# Substitutions in a minibinder against a Flavobacteriales pyrophosphokinase

The target is 2-amino-4-hydroxy-6-hydroxymethyldihydropteridine pyrophosphokinase from Flavobacteriales.

Target sequence: MSQIYLSIGSNKGNRYSYIKESLDMIRKDVGDIELISKIYETKAWGFESDDFLNLCILVRSKLSPDELLINLKYIENKIGRKFYSHKIKAREIDIDILFYSTKIINKKGLIIPHPRLEIRNFVLVPLNDIASSFNHPILNKSIKQLLEVSTDNDLPKKTLLNLS

Starting binder: MIKRIPELFKFAYWLLKAKGEKPTKKVISLVKKFKKALKNEKEAKKILKEFVKYLTEKGFLSKN

A model of the two together, with the target as the first chain:
Amino acid sequence: MSQIYLSIGSNKGNRYSYIKESLDMIRKDVGDIELISKIYETKAWGFESDDFLNLCILVRSKLSPDELLINLKYIENKIGRKFYSHKIKAREIDIDILFYSTKIINKKGLIIPHPRLEIRNFVLVPLNDIASSFNHPILNKSIKQLLEVSTDNDLPKKTLLNLS
Amino acid sequence: MIKRIPELFKFAYWLLKAKGEKPTKKVISLVKKFKKALKNEKEAKKILKEFVKYLTEKGFLSKN
């Protein structure tokens, strides 16, 4: 069983409903959800007027990194109700792999840890809810430390939305 | 464990076509093998894993 941290976001349509549906599909197809962060809202950057809802989860799974990726891509497209995903900026759901245990993977189409998580408060803030002391295997800093030194100007706001 | 083997195989093939790629000899062979293996879950899973590895190496599953 591998411990996998995922980032989940939505900035289009019924954002809460898409997030909830994505968690249901993850439980069915990927693995057991061990921890769920609070849901945060951040301003949309550079396009759509809708703000992002963002959270992080910890999943325990037997899927390999490649199997994980295809399953997550399938979930994104199923919720988006289209097989085309060449529209990049506004998505019903977006699911990113942050960590796959402590593995370091750097191959075409799959980079783990996620290469920009340490400069994105919309990732670090919810991730700190569930993984504050988790050590980044490349940067050798905890998530708490990365958040403390972050220069990102985004200030995600905690919502009252509840997932159970 | 992969639970949606036929659906994921169809989706993997759709991704290749959506990227404008013509199926290579390898992809055509995988499709033929998969069709023959539909009633053998272990073999179908093996073939799907091979196809997913191909797509990953080509960058068709890239997140960013």
């Amino acid at each position: 069983m591998s411990q996998i941290y995922l980032s989940i976001g939505s900035n289009k349509g019924n954002r809460y409903s898409y997030i909830k549906e994505s968690l249901d599909m993850i439980r069915k197809d990927v693995g057991d959800i061990e921890l769920i962060s609070k849901i945060y809202e951040t301003k949309a950057w550079g396009f759509e007027s809708d703000d992002f809802l963002n959270l992080c989860i910890l999943v325990r799974s037997k899927l390999s990194p490649d199997e994980l990726l295809i399953n997550l891509k399938y979930i994104e497209n199923k919720i988006g109700r289209k097989f085309y995903s060449h529209k990049i900026k506004a998505r019903e759901i977006d699911i990113d792999i942050l960590f796959y245990s402590t593995k370091i993977i750097n191959k075409k189409g799959l980079i783990i840890p996620h290469p920009r998580l340490e400069i994105r408060n919309f990732v670090l803030v919810p991730l700190n809810d569930i993984a504050s002391s988790f050590n980044h295997p490349i940067l050798n800093k905890s998530i708490k430390q990365l958040l403390e030194v972050s220069t990102d100007n985004d200030l995600p706001k905690k919502t009252l939305l509840n997932l159970s | 464990m992969i639970k949606r083997i036929p659906e994921l195989f169809k989706f993997a093939y759709w991704l290749l076509k959506a990227k404008g790629e013509k199926p290579t000899k390898k992809v055509i062979s995988l499709v033929k093998k998969f069709k023959k293996a539909l009633k053998n879950e272990k073999e179908a899973k093996k073939i799907l894993k091979e196809f997913v590895k191909y797509l990953t190496e080509k960058g068709f599953l890239s997140k960013n």

All structures and outcomes here are computed predictions, and none has been measured in the laboratory.

## 1. Would you expect T56K to loosen the binder's predicted hold?

Yes, the predicted hold loosens. T56, in the binder's third helix, rests against target D66 and K107. Lysine might pair with the aspartate, but it could also repel K107. The variant has no reliable placement, so the cause is uncertain, and the starting design stays.

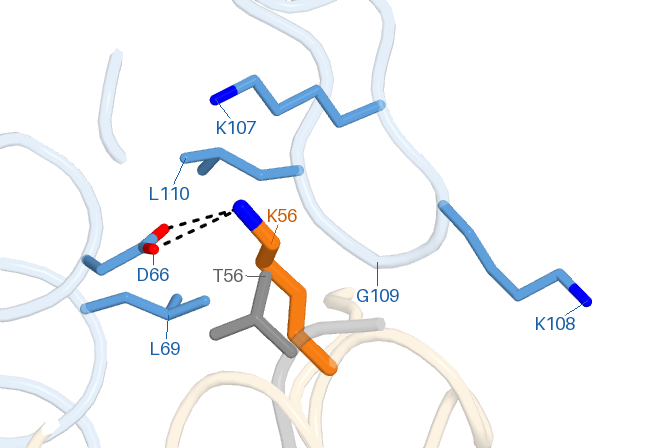
T56K near target D66 and K107, with the old side chain gray, the new one orange and target residues blue. The close-ups each come from a single predicted structure, whose polar contacts are dashed; the text counts only contacts that most of the models share.

## 2. Does A18G enhance predicted binding?

No, predicted binding falls sharply. A18, in the binder's first helix, makes no lasting target contact, yet the variant cannot be placed confidently. Glycine's flexibility may destabilize the helix. Alanine stays.

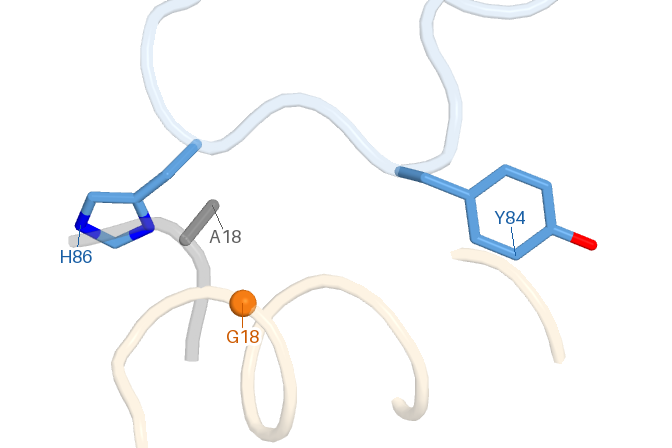
A18G near target Y84 and H86.

## 3. Up, down, or flat: predicted binding after M1E?

Flat, in the model. The binder's first residue only grazes target D29, K62 and L63, and glutamate still brushes the last two. This loose end probably contributes little, and the substitution is not kept.

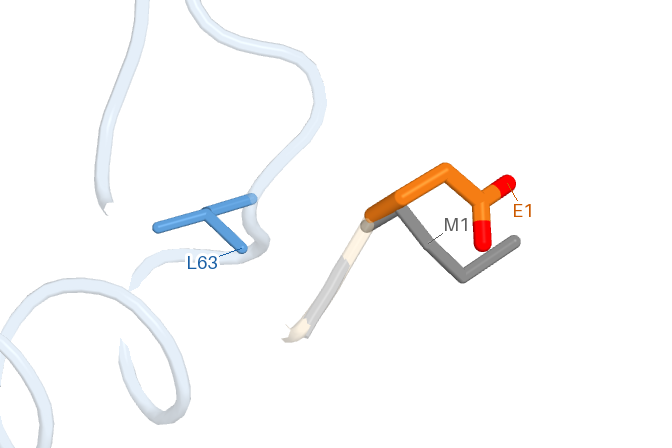
M1E beside target L63.

## 4. Is it true that E7L, L8F and F11N together would leave predicted binding unaffected?

No, predicted binding drops steeply, and no dependable pose emerges. All three original residues lie in the binder's first helix and pack against target Y74. L8 also meets target N71, while F11 reaches I70, K73, N77 and F83. Trading that broad aromatic ring for a small polar group could be costly, but the trial cannot apportion blame. The set is dropped.

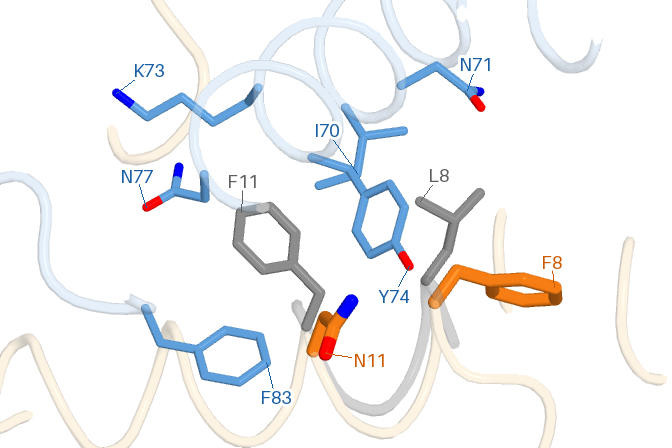
F11N and L8F, laid onto the earlier design's pose, near target I70, N71, K73, Y74, N77 and F83.

## 5. Does E57V make the modelled binder stickier?

No, it is predicted to be about equally sticky. Glutamate and valine both just skim target K108 from the binder's third helix, suggesting that the negative charge adds little here. E57 stays.

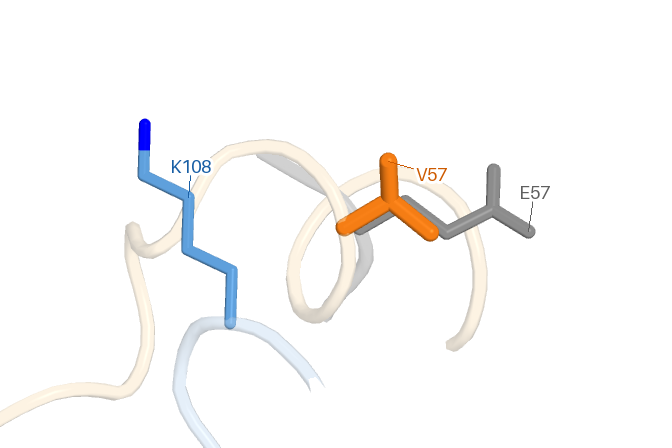
E57V beside target K108.

## 6. Would you expect R4I to loosen the predicted hold?

Yes, the predicted hold loosens greatly. R4, in the binder's opening loop, forms a salt bridge with target D29 and lies against Y74. Isoleucine has neither the charge nor the reach, which may explain why the variant finds no convincing position. Arginine stays.

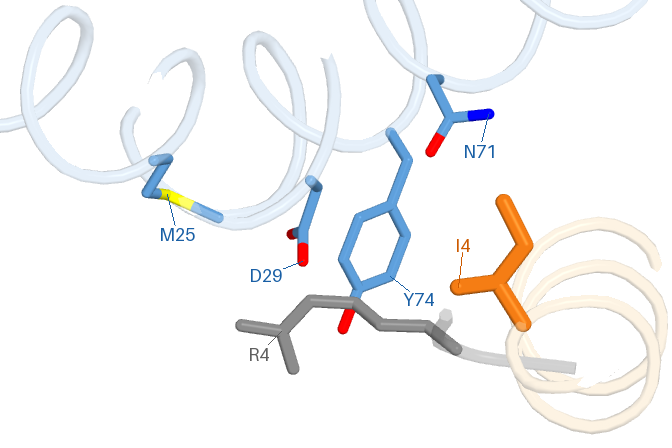
R4I near target D29 and Y74.

## 7. Does L8F alone enhance predicted binding?

No, it greatly reduces predicted binding and leaves the pose uncertain. The binder's L8 fits against target N71 and Y74, where a rigid ring may not be accommodated. This rejected substitution could account for trial 4 by itself, so the separate effects of E7L and F11N remain unknown.

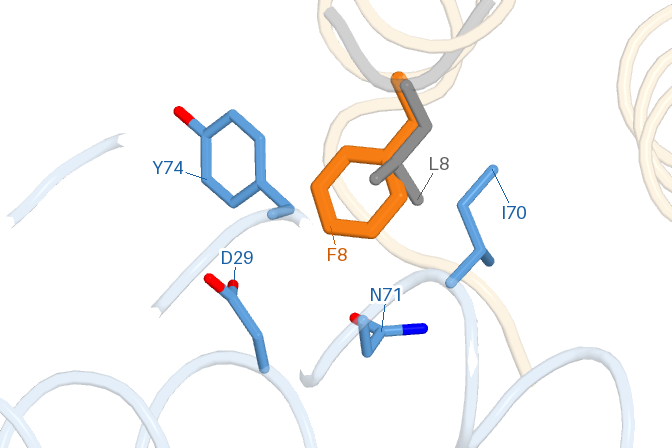
L8F near target I70, N71 and Y74.

## 8. Up, down, or flat: predicted binding after K63S?

Up, and the predicted gain is large. K63, in the binder's closing loop, forms salt bridges with target E76, D94 and D96 and a hydrogen bond to the I95 backbone. Serine gives these up, instead making a backbone-to-backbone hydrogen bond with target G109, bonding to the I111 backbone and nestling against L110.

Elsewhere, binder L8 gains contact with target I70, T56 with G109, and L61 with K73. Freeing the loop from its charge pairs may let it settle better, since salt bridges must repay the cost of shedding water. This becomes the best design so far.

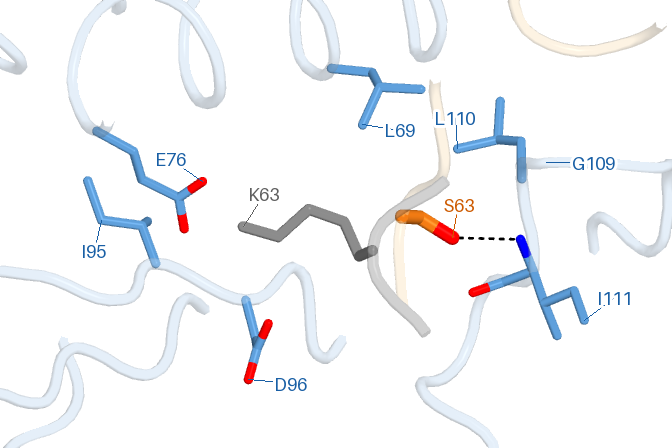
K63S among target E76, I95, D96, G109, L110 and I111.

## 9. Is it true that T56I would leave predicted binding unaffected?

No, predicted binding rises. In the best design so far, the binder's T56 packs only against target G109. Isoleucine keeps that contact and adds D66 and L69. Its larger nonpolar side chain probably covers this patch better, without the charge lysine brought. T56I is carried forward with K63S.

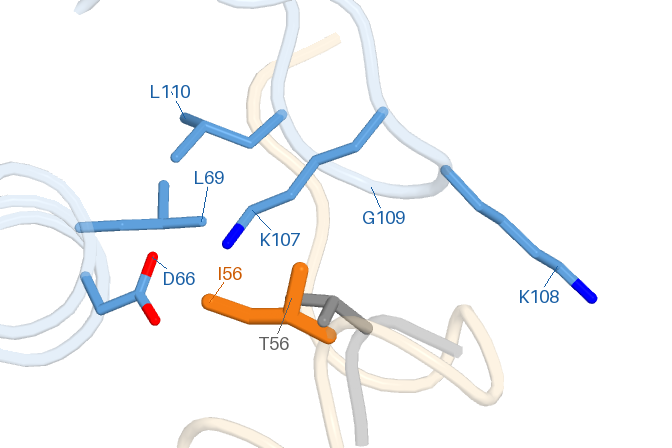
T56I near target D66, L69 and G109.

## 10. Does N64W make the modelled binder stickier?

No, it is predicted to be far less sticky. The binder's terminal asparagine hardly meets target R116, whereas tryptophan packs against I111. Binder W14 also gains a hydrogen bond to the target's F83 backbone, while binder K19 and S63 reach target I88 and L69, respectively. These added contacts do not explain the loss. Asparagine stays.

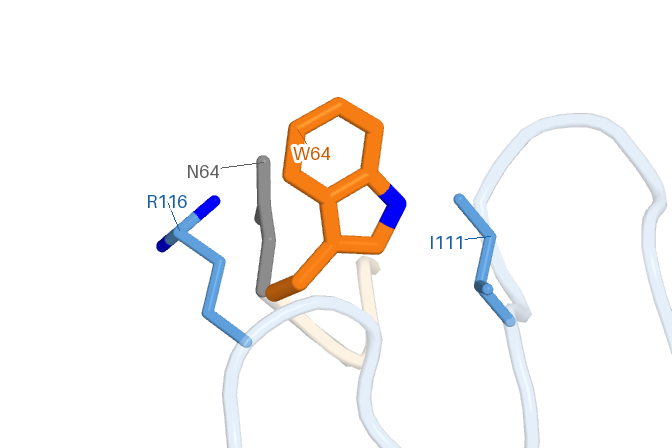
N64W near target I111 and R116.

## 11. Would you expect S63Q to loosen the predicted hold?

No, the predicted hold is about the same. Glutamine preserves the hydrogen bonds to target G109 and I111, trades packing on L110 for I97, and bonds to the I97 backbone. Binder N64 gains hydrogen bonds to target K73 and E76. Serine stays, but its advantage over lysine now seems to lie in neutral, polar chemistry more than small size.

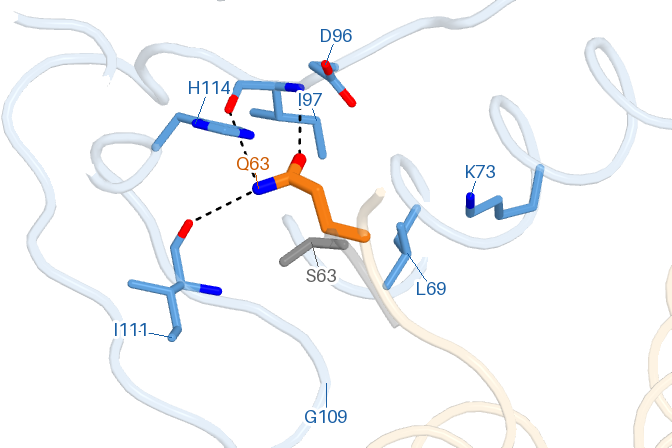
S63Q near target I97, G109 and I111.

## 12. Do I56K, E57K and L61I together enhance predicted binding?

No, they reduce predicted binding. Binder K56 forms a salt bridge with target D66 and still meets L69 and G109. Binder K57 hydrogen-bonds through its backbone to target K108, and I61 retains leucine's contacts with target L69, I70 and K73.

The contacts offer no clear explanation. Added positive charge near target K107 and K108 could be unfavorable, in keeping with trial 1, but no substitution is isolated. None is kept.

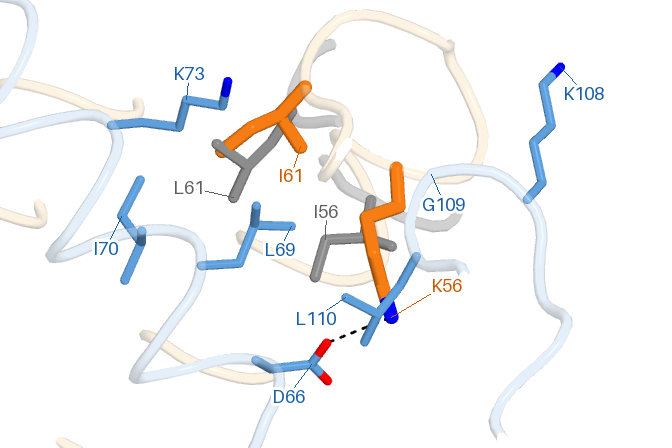
I56K and L61I near target D66, L69, I70, K73 and G109.

## 13. Up, down, or flat: predicted binding after V52L, E57D and S62K?

Up, according to the model. In the binder's third helix, L52 meets target D66 and I70 as valine did, and D57 only brushes target K107 and K108. In the closing loop, binder K62 keeps serine's backbone hydrogen bond to target K73 and adds packing against G109.

Binder I56 gains contact with target K107 and a backbone-to-backbone hydrogen bond with G109, and binder I2 reaches target L63. Binder K49 and L61 lose packing against target E67 and K73, respectively. A closer fit around G109 may help, though no single substitution can take the credit. All three join the best design so far.

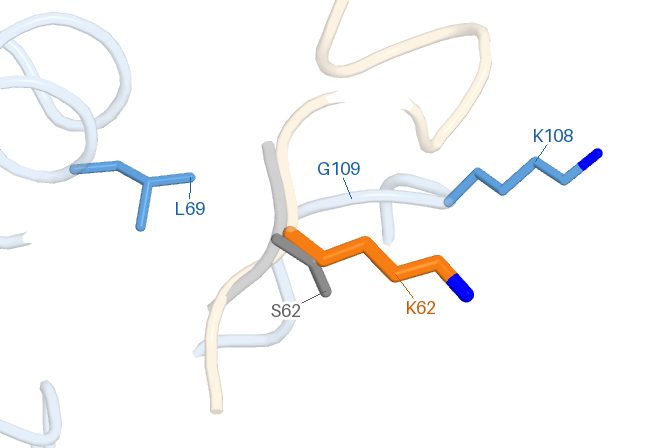
S62K near target L69, K108 and G109.

## 14. Is it true that K53Y would leave predicted binding unaffected?

Yes, predicted binding is essentially unaffected. K53, in the binder's third helix, grazes target D66, and tyrosine packs against it. Binder K49 gains a hydrogen bond to target S64, a salt bridge with D66 and contact with E67. These additions bring no clear benefit, perhaps because they are exposed to water. Lysine stays.

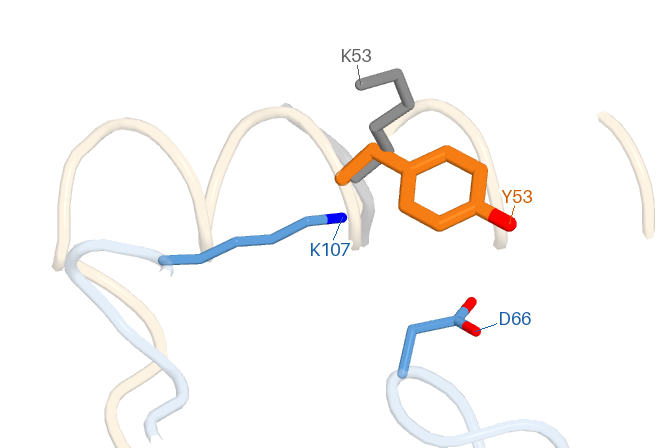
K53Y near target D66 and K107.

## 15. Does L15V make the modelled binder stickier?

No, predicted stickiness is much the same. L15, in the binder's first helix, lightly touches target I70 and I88. The shorter valine makes no persistent contact, while binder L61 regains target K73. Leucine's glancing contacts seem dispensable, but the substitution is not kept.

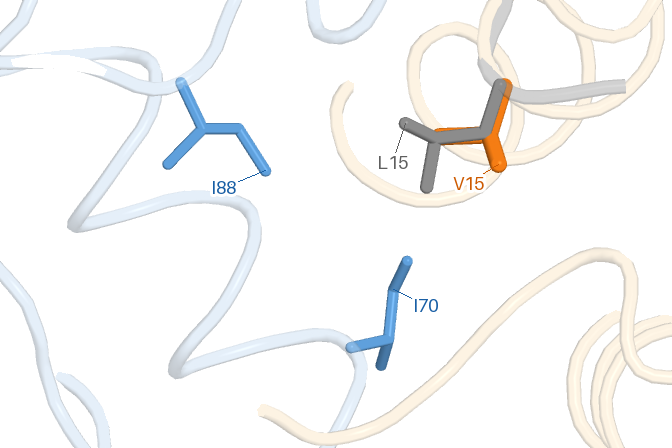
L15V near target I70 and I88.

## 16. Would you expect R4K, L8K and I56K together to loosen the predicted hold?

Yes, the predicted hold loosens sharply, with no trustworthy pose. Binder R4 pairs with target D29, despite the like charge of nearby K28. Lysine preserves the charge but loses arginine's flat, hydrogen-bonding tip. The other two substitutions put charges where binder L8 covers target I70, N71 and Y74, and where binder I56 covers target D66, L69, K107 and G109. Burying those charges is a plausible cost, but the effects cannot be separated. All are dropped.

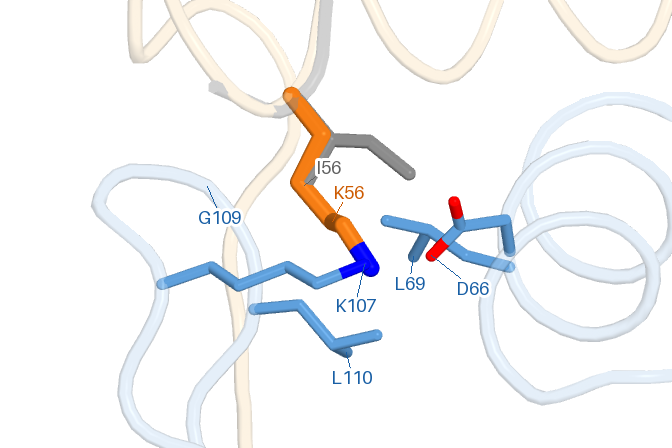
I56K, laid onto the earlier design's pose, near target D66, L69, K107 and G109.

## 17. Does K53N enhance predicted binding?

No, predicted binding is about unaltered. Asparagine only skims target D66 and K107. Binder K49 gains the same contacts as with K53Y, while binder S63 loses its packing against target L110. With lysine, tyrosine and asparagine faring alike, position 53 appears tolerant. Lysine stays.

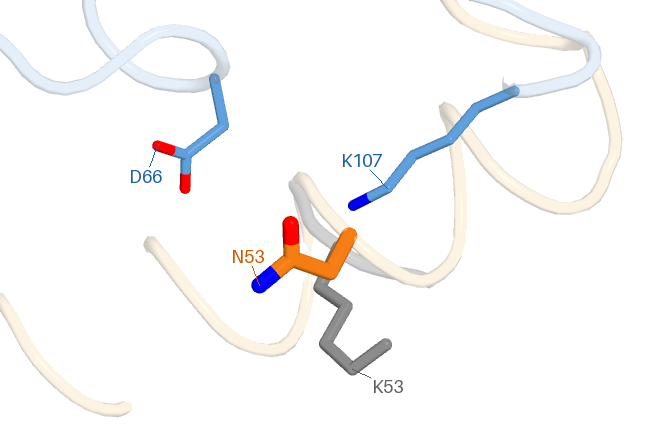
K53N near target D66 and K107.

## What does this target want from a binder?

The best design overall comes from trial 13 and carries V52L, T56I, E57D, S62K and K63S. It has a confidently modelled interface and is predicted to bind far better than the start.

Final binder: MIKRIPELFKFAYWLLKAKGEKPTKKVISLVKKFKKALKNEKEAKKILKEFLKYLIDKGFLKSN

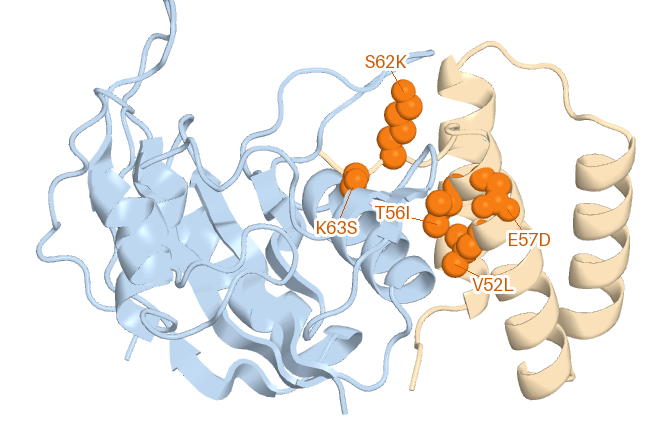
The final complex, with the target pale blue, the binder pale orange and side chains that differ from the start as orange spheres.

The predictions favor nonpolar packing along the target helix bearing L69, I70 and Y74, supplied by binder L8, F11, L52, I56 and L61. The evidence is most direct for leucine over phenylalanine at position 8 and isoleucine over threonine at 56. At one end of the interface, they favor arginine at binder position 4, pairing with target D29 and lying against Y74.

At the other end, they favor a neutral, polar residue at binder position 63, serine or glutamine, with the backbone bonded to target G109. The final design's N64 also hydrogen-bonds to target K73, E76 and D96. Binder positions 1, 15, 53 and 57 tolerate the single substitutions tried.

The predictions argue against lysine at binder positions 56 and 63, isoleucine at 4, glycine at 18 and tryptophan at 64. Extra contacts, even salt bridges, do not by themselves improve predicted binding.